# Weighing substitutions in a nanobody against a NifX family protein

The starting design was a 119-residue nanobody modelled against a predicted Fe-Mo cluster-binding protein of the NifX family, from an unclassified Butyrivibrio. All structures, and every judgment of stronger, weaker or unchanged binding, came from computation rather than measurement.

Target sequence: MKYQVALASYSGENIDLHFGRCVKFLIAEITDNANWEYVDEIDTGLACNGGCDHENIEAVAEKISHCKYALSARIGPGAARILLSKGIKALEIENEIDQAIEKLMIYDRARSDRAVVENT

Starting nanobody: EVQLVESGGGLVQPGGSLTLSCAASGFSIITYPMAWYRQAPGKKRELVAGINTENAPLYMDSVKGRFTISRDNAKNSVYLQMNSLRAEDTAVYYCAAFEVRAFIVTTYWGQGTLVTVSS

In silico complex, binder last:
Amino acid sequence: MKYQVALASYSGENIDLHFGRCVKFLIAEITDNANWEYVDEIDTGLACNGGCDHENIEAVAEKISHCKYALSARIGPGAARILLSKGIKALEIENEIDQAIEKLMIYDRARSDRAVVENT
Amino acid sequence: EVQLVESGGGLVQPGGSLTLSCAASGFSIITYPMAWYRQAPGKKRELVAGINTENAPLYMDSVKGRFTISRDNAKNSVYLQMNSLRAEDTAVYYCAAFEVRAFIVTTYWGQGTLVTVSS
Repeated sequence: MKYQVALASYSGENIDLHFGRCVKFLIAEITDNANWEYVDEIDTGLACNGGCDHENIEAVAEKISHCKYALSARIGPGAARILLSKGIKALEIENEIDQAIEKLMIYDRARSDRAVVENT
Repeated sequence: EVQLVESGGGLVQPGGSLTLSCAASGFSIITYPMAWYRQAPGKKRELVAGINTENAPLYMDSVKGRFTISRDNAKNSVYLQMNSLRAEDTAVYYCAAFEVRAFIVTTYWGQGTLVTVSS
């Protein structure tokens, strides 16, 4: 039950960046449903530079493609769709980082239960 | 209209037990992750426990082993059983529901119910 999350944060305290304006993502790892820690920072460059170019969004998505989720204060539906095509679930959530991750941990249990194969 | 109404708060001695209830209306809880939060005076609101749509619970370390979250989809209600209560459990307890529509997360809150643990 271990996964990584990309966080669009300038402050390091809040999810406070638009996805397209984030040049460096904080990476959190959730190791069980009640615990998480920062594990990395990834320089991605801008996804949106004067406009949200498909190739730029895809380049950012490739650099964070190991993440199950990307959390940002805002994201457009086109960018969210591109992230999803790379296996990254985008979530718009405006919170302190710790609170946002806690909501994600509860949410992910609902999402991951369908992917779990139980031997009967 | 989405509404969450908490009940069951009150005064209890250390070591005692209390059950909180959260009745939801205006939506069915069956497809929503649900949670209990609490806020003590002078502190920020903190997660206590959550429960997913498959009834898998999540507990913060401070309450693990003492509190139990459950849901009853037929009654459209969520419960928090609180055992072995301590003074530091004194807080206003809030029920929350998480809606994820496409990629946007919205949180709905109840008005809260006060729990006081005092000798």

Residues are numbered sequentially along each chain, without an antibody scheme, and belong to the nanobody unless labelled as the target's.

CDR3 lay along a target strand, where Phe103 and Val105 formed backbone hydrogen bonds with the backbone of target Glu92. The Phe103 ring rested against target Ile75, Pro77 and Ala80. Pro33, Leu47, Leu58, Phe98, Val100 and Thr107 covered a target helix around its Lys103, Ile106 and Tyr107. In CDR2, Asn52 and Pro57 hydrogen-bonded to target Arg109, while framework Lys44 formed salt bridges with target Glu96 and Asp98.

## Mutant 1: Phe98His/Phe103Leu

Compared with the start, Phe98His/Phe103Leu in CDR3 was expected to hurt. His98 still met target Lys103 but lost target Ile106. Leu103 kept its backbone bond and its contact with target Ala80, but no longer reached target Ile75 or Pro77. Each substitution gave up nonpolar contact, so either could have been responsible.

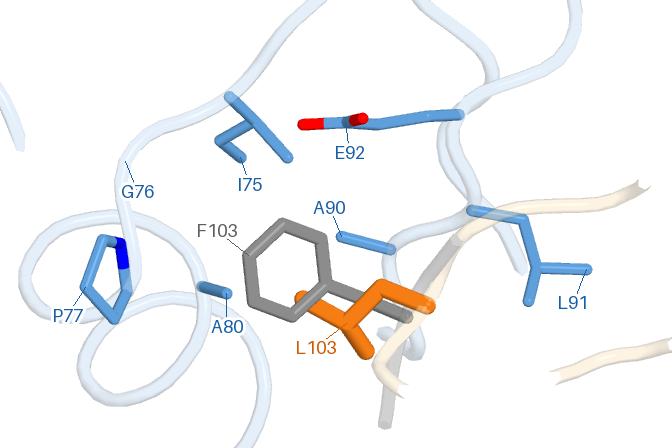
Phe103Leu near target Ile75, Pro77 and Ala80, with the old side chain gray, the new one orange and target residues blue. Throughout, dashed lines are the polar contacts of just the one model drawn; a bond that most other predictions lack is treated as absent in the text.

## Mutant 2: Ile104Trp

Ile104Trp was also expected to hurt. Old and new CDR3 side chains alike leaned on target Glu92, so the contacts left the result unexplained.

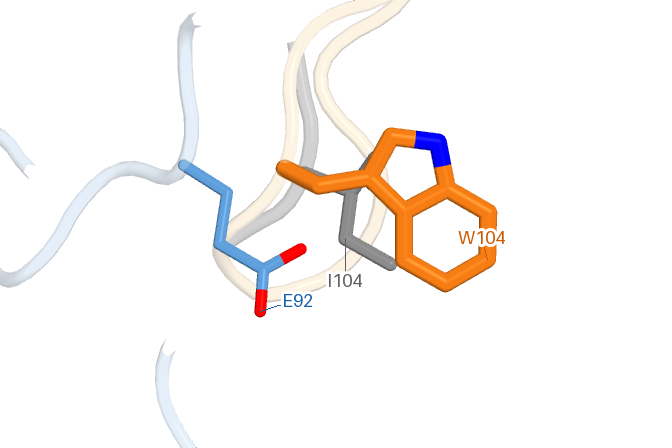
Ile104Trp beside target Glu92.

## Mutant 3: Ile104His/Thr107Tyr

Together, Ile104His/Thr107Tyr were expected to hurt badly. His104 hydrogen-bonded to target Glu92, and nearby CDR3 residues gained contacts with target Lys89 and Ala90. Tyr107, however, touched target Lys103 without threonine's hydrogen bond. That loss may have contributed, though the substitutions' effects could not be separated.

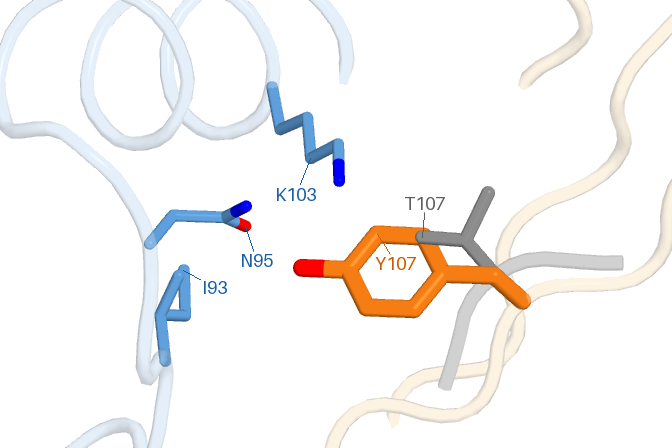
Thr107Tyr with target Ile93, Asn95 and Lys103.

## Mutant 4: Leu58Tyr

In CDR2, Leu58Tyr was expected to hurt greatly, leaving the start as the best design so far. Leucine had nestled against target Ala34, Met105 and Arg109. Tyrosine added target Asn33 and Ile106 but lost the arginine. Its larger, rigid ring perhaps fitted poorly here: touching more of a target need not improve predicted binding.

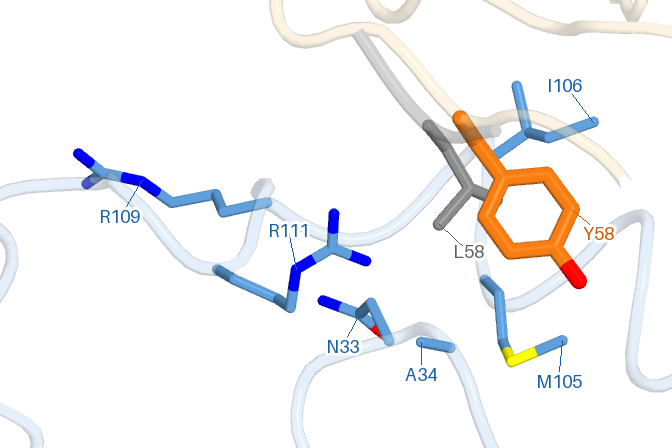
Leu58Tyr among target Asn33, Ala34, Met105, Ile106 and Arg109.

## Mutant 5: Pro57Gln

Pro57Gln was expected to help, and this mutant became the best design so far. Position 57 kept its backbone hydrogen bond to target Arg109, while Asn52 gained contact with target Ile106. Since glutamine added no contact of its own, removing proline's backbone constraint may have let CDR2 settle more comfortably.

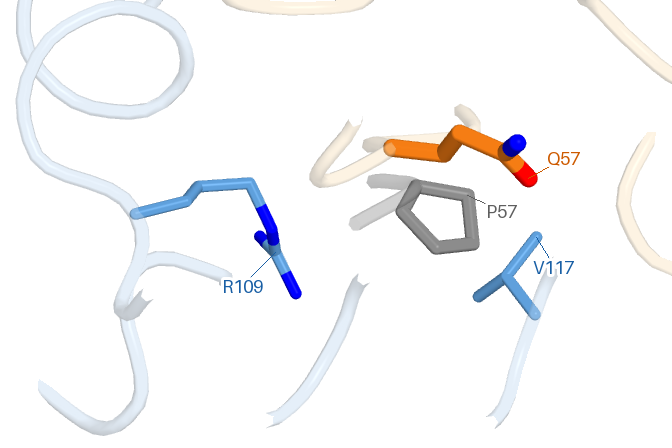
Pro57Gln with target Arg109 and Val117.

## Mutant 6: Asn52His

Added to the Gln57 design, Asn52His was expected to hurt. Asparagine had touched target Ile106 and hydrogen-bonded to the target backbone at Ile106 and Arg109, whereas histidine merely rested on target Ala110. CDR3 gained some contacts, but Val105 lost its backbone bond to target Glu92, and Pro33 left target Tyr107. The compact amide probably suited the target backbone better than a ring.

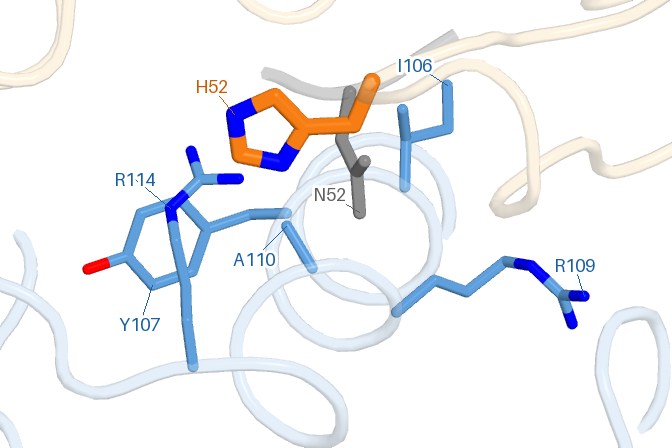
Asn52His near target Ile106, Arg109 and Ala110.

## Mutant 7: Phe103Lys

The substitution Phe103Lys was expected to hurt. The backbone bond to target Glu92 survived, but contact with target Ile75, Pro77 and Ala80 vanished, and Pro33, Asn52 and Ile104 lost interactions too. A flexible, charged chain was probably a poor partner for this nonpolar patch.

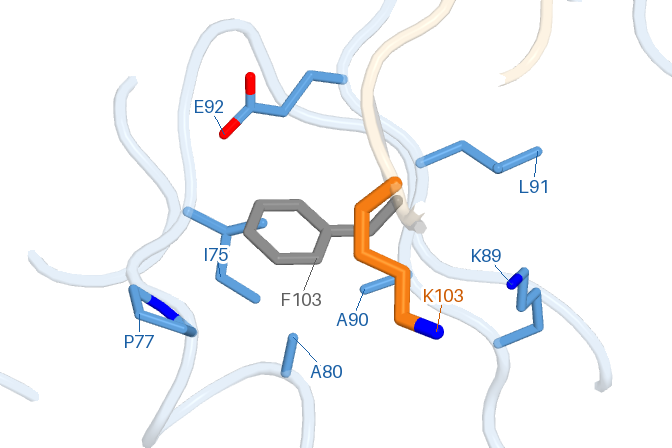
Phe103Lys with target Ile75, Pro77, Ala80 and Glu92.

## Mutant 8: Glu54Asp

Shortening a CDR2 side chain through Glu54Asp was expected to hurt. Aspartate kept contact with target Arg111 and added target Ala110, and Phe103 gained contact with target Glu92. However, Pro33 parted from target Tyr107 and Asn52 no longer nestled against target Ile106. With the charge unchanged, these losses along the helix offered a plausible explanation.

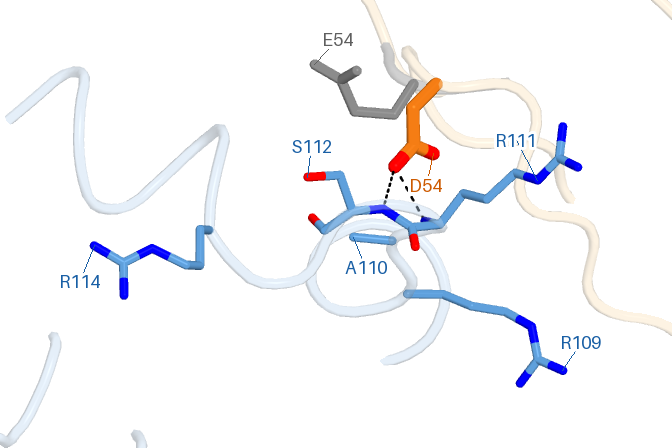
Glu54Asp beside target Ala110 and Arg111.

## Mutant 9: Ala56Arg

Little change was expected from Ala56Arg, and it was not carried forward. The residue's contact moved from target Arg109 to Ala110. Asn52 and Gln57 lost their hydrogen bonds to target Arg109, but Glu54 now touched it, and Asn52 bonded to the backbone of target Asp108. Gains and losses across CDR2 apparently balanced.

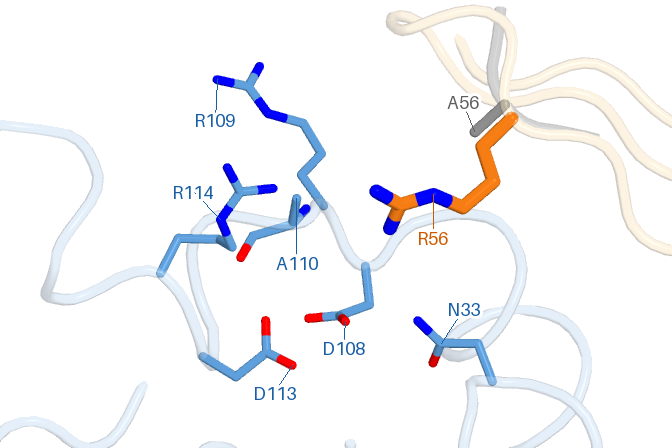
Ala56Arg near target Asp108, Arg109 and Ala110.

## Mutant 10: Phe103His

Phe103His was expected to be about neutral, so phenylalanine stayed. Histidine preserved the strand pairing and covered target Ile75, Pro77 and Ala80. It also touched target Glu92 and hydrogen-bonded to the backbone of target Ile75. Set beside lysine, it suggested that a flat ring served this patch even when fairly polar.

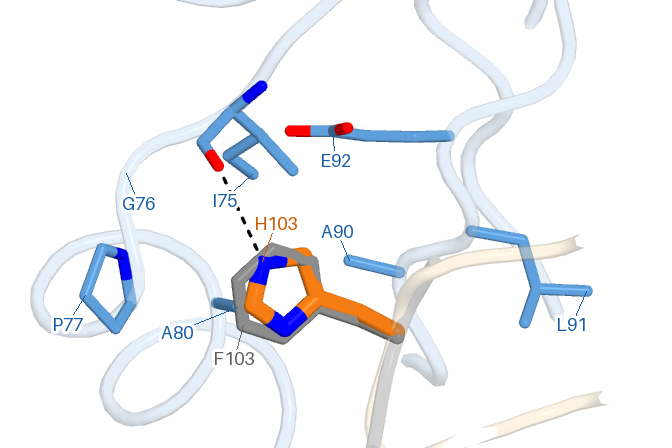
Phe103His among target Ile75, Pro77, Ala80 and Glu92.

## Mutant 11: Met34Tyr

In CDR1, Met34Tyr was expected neither to help nor to hurt, and was set aside. Either residue only grazed target Ile106, which probably left little to gain or lose.

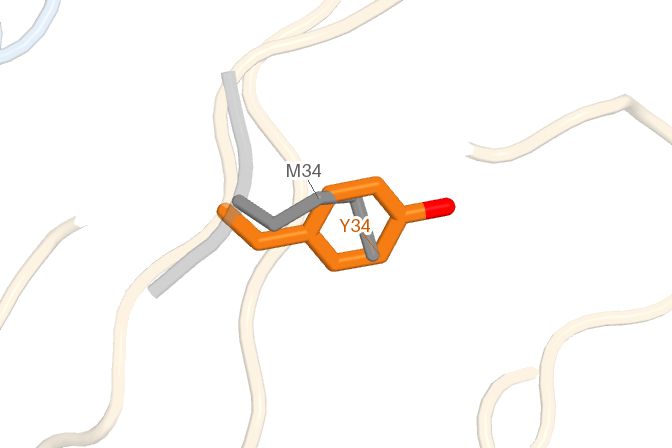
Met34Tyr, with no target residue close enough to be drawn.

## Mutant 12: Glu54Asp/Leu58Ile

The pair Glu54Asp/Leu58Ile was expected to hurt. Ile58 retained leucine's contacts with target Met105, Ile106 and Arg109 and added target Ala34. Asp54 met target Ala110 and bonded to the backbone of target Arg111, while Asn52 again lost its close fit with target Ile106. Because Glu54Asp was unfavorable alone, isoleucine could not be singled out for blame.

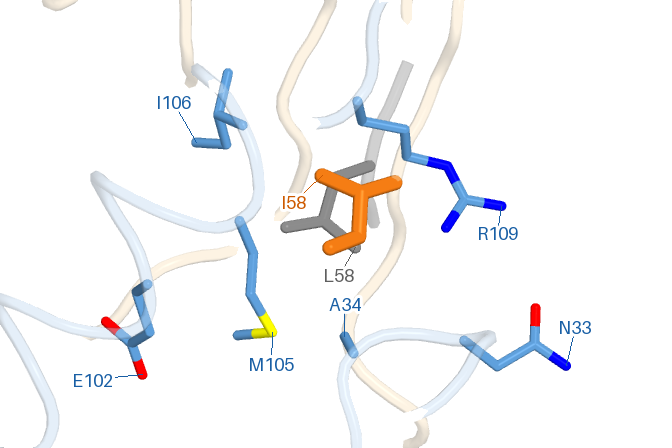
Leu58Ile among target Ala34, Met105, Ile106 and Arg109.

## Mutant 13: Thr107Phe

Thr107Phe was expected to hurt. The ring lay against target Lys103 but had no hydroxyl to hydrogen-bond with it. Despite some new contacts elsewhere, backbone bonds from Arg45 to target Gln99 and from Val105 to target Glu92 also disappeared. Consistent with the earlier tyrosine mutant, a small polar residue seemed to suit this spot.

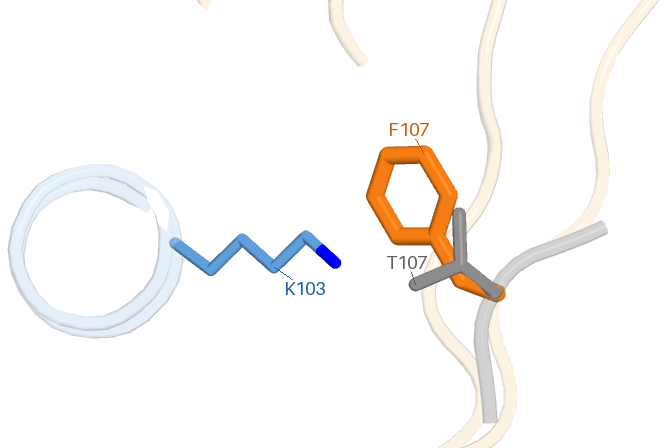
Thr107Phe beside target Lys103.

## Mutant 14: Gly50Ile

Gly50Ile in CDR2 was expected to hurt severely. Glycine had only brushed target Ile106, and the mutant could not be placed reliably on the target. There may have been no room for a bulky side chain, although without a dependable structure this remained an inference.

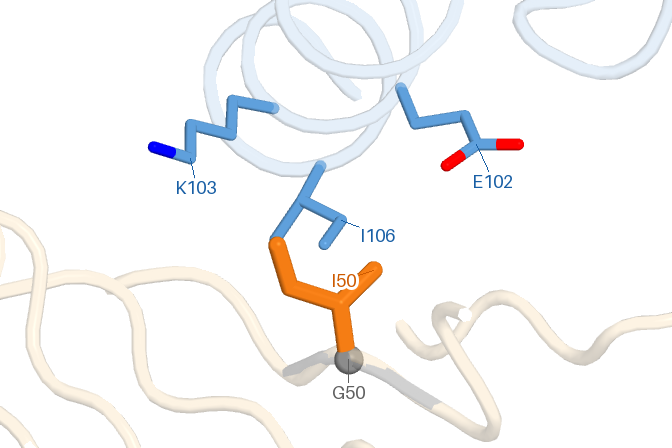
Gly50Ile laid onto the earlier design's pose, with target Glu102, Lys103 and Ile106.

## Mutant 15: Gly50Tyr/Phe103Met

Gly50Tyr/Phe103Met was likewise expected to hurt greatly. No trustworthy binding arrangement emerged, so new contacts could not be assessed. Crowding at position 50 would agree with the isoleucine result, but losing the Phe103 ring from its nonpolar patch could also have mattered.

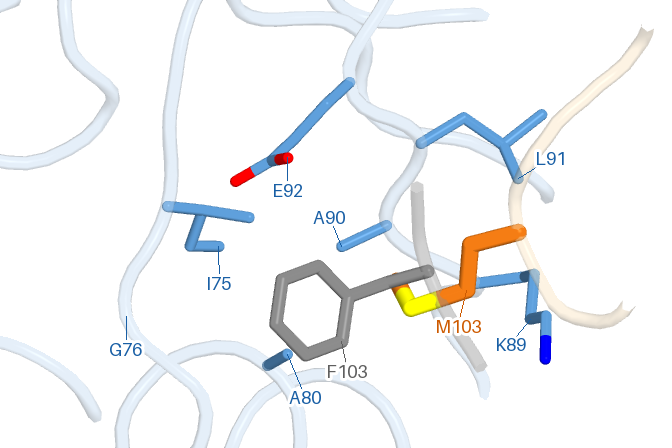
Phe103Met with target Ile75, Ala80 and Glu92.

## Mutant 16: Asn52Ile

Asn52Ile was expected to hurt by a wide margin. The hydrogen bonds to the target backbone at Ile106 and Arg109 disappeared, and the nanobody shifted, rearranging contacts in every CDR. Isoleucine instead touched target Arg109 and Ala110 and bonded through its backbone to target Arg114. Like histidine, it suggested that asparagine's amide helped position CDR2.

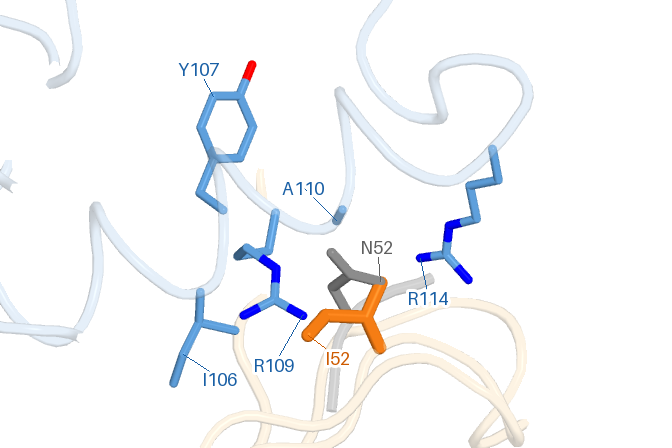
Asn52Ile near target Ile106, Arg109, Ala110 and Arg114.

## Mutant 17: Ala102Asp/Phe103Tyr

Together, Ala102Asp/Phe103Tyr were expected to help, and they joined Gln57 in the best design so far. Alanine had lacked a steady partner, whereas the Asp102 backbone hydrogen-bonded to target Lys89. Tyr103 kept phenylalanine's interactions and added target Ala90, although Ile104 lost contact with target Glu92. Broader ring contact or an acidic residue near the lysine may have contributed, but neither substitution was tried alone.

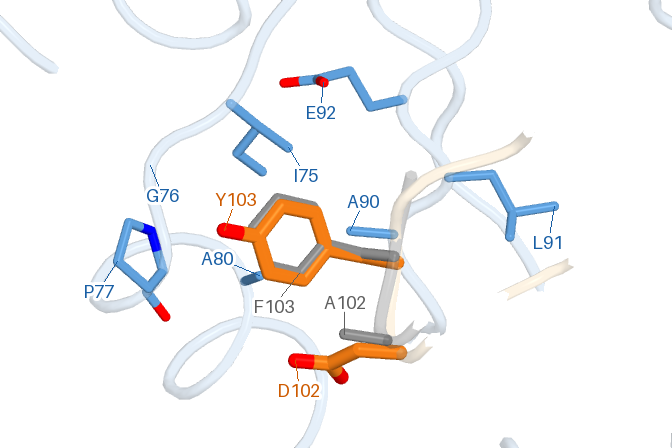
Ala102Asp/Phe103Tyr with target Ile75, Pro77, Ala80, Ala90 and Glu92.

## Mutant 18: Pro33Asn

On that background, Pro33Asn in CDR1 was expected to help and was carried forward. Asparagine lay against target Tyr107 just as proline had. Elsewhere, framework Tyr37 gained contact with target Gln99 and a hydrogen bond to target Glu102, Leu58 reached target Ala34, and Arg45 lost its backbone bond to target Gln99. The benefit may therefore have been indirect, through a small adjustment in seating.

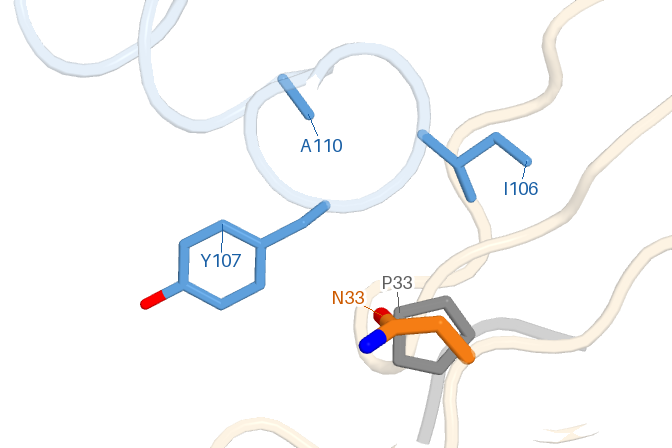
Pro33Asn near target Ile106, Tyr107 and Ala110.

## Mutant 19: Tyr59Leu

No appreciable change was expected from Tyr59Leu, and tyrosine was retained. This CDR2 residue had only skimmed target Ala34, and leucine found no steady partner, consistent with a peripheral position.

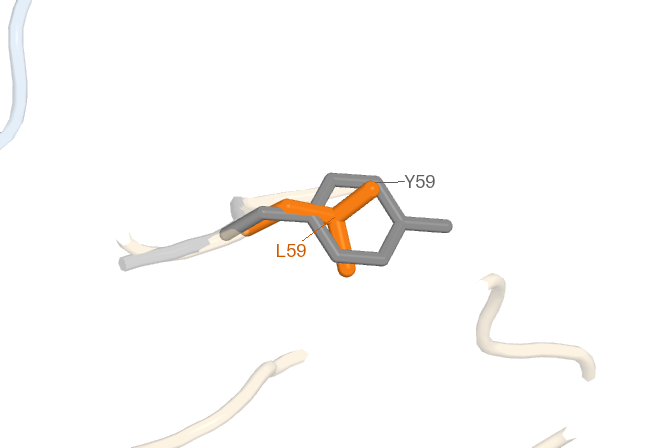
Tyr59Leu, with no target residue near enough to be shown.

## The best design overall

Mutant 18, carrying Pro33Asn/Pro57Gln/Ala102Asp/Phe103Tyr, ranked highest. It was predicted to bind far better than the start, with a confidently modelled interface.

Final nanobody: EVQLVESGGGLVQPGGSLTLSCAASGFSIITYNMAWYRQAPGKKRELVAGINTENAQLYMDSVKGRFTISRDNAKNSVYLQMNSLRAEDTAVYYCAAFEVRDYIVTTYWGQGTLVTVSS

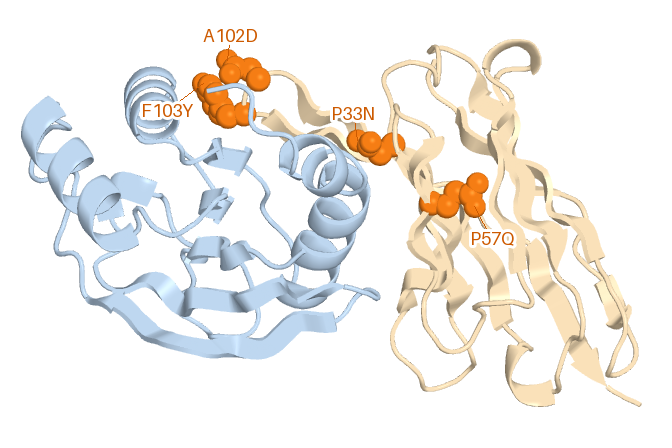
The whole final complex, with the target pale blue, the nanobody pale orange and side chains that differ from the start as orange spheres.

## What this target wants from a binder

The predictions favored a CDR3 paired with the backbone of target Glu92 and presenting an aromatic ring at position 103 to target Ile75, Pro77 and Ala80. Phenylalanine and histidine were comparable, and tyrosine combined with Asp102 did better.

Along the target helix and the loop after it, they favored compact hydrogen-bonding residues: Thr107 for target Lys103, and Asn52 for the target backbone. Nonpolar Leu47, Leu58, Phe98 and Val100 covered the area around target Ile106 and Tyr107, and Lys44 kept its salt bridges, though of these only Leu58 was varied alone. Asn33 and Gln57 were preferred to prolines, and Glu54 to aspartate, while the substitutions tried at 34, 56 and 59 mattered little.

The predictions argued against bulk at Gly50, large rings at 58, 104 or 107, lysine at 103, and histidine or isoleucine at 52. Extra contacts alone were a poor guide, since several mutants gained them and were still expected to bind less well.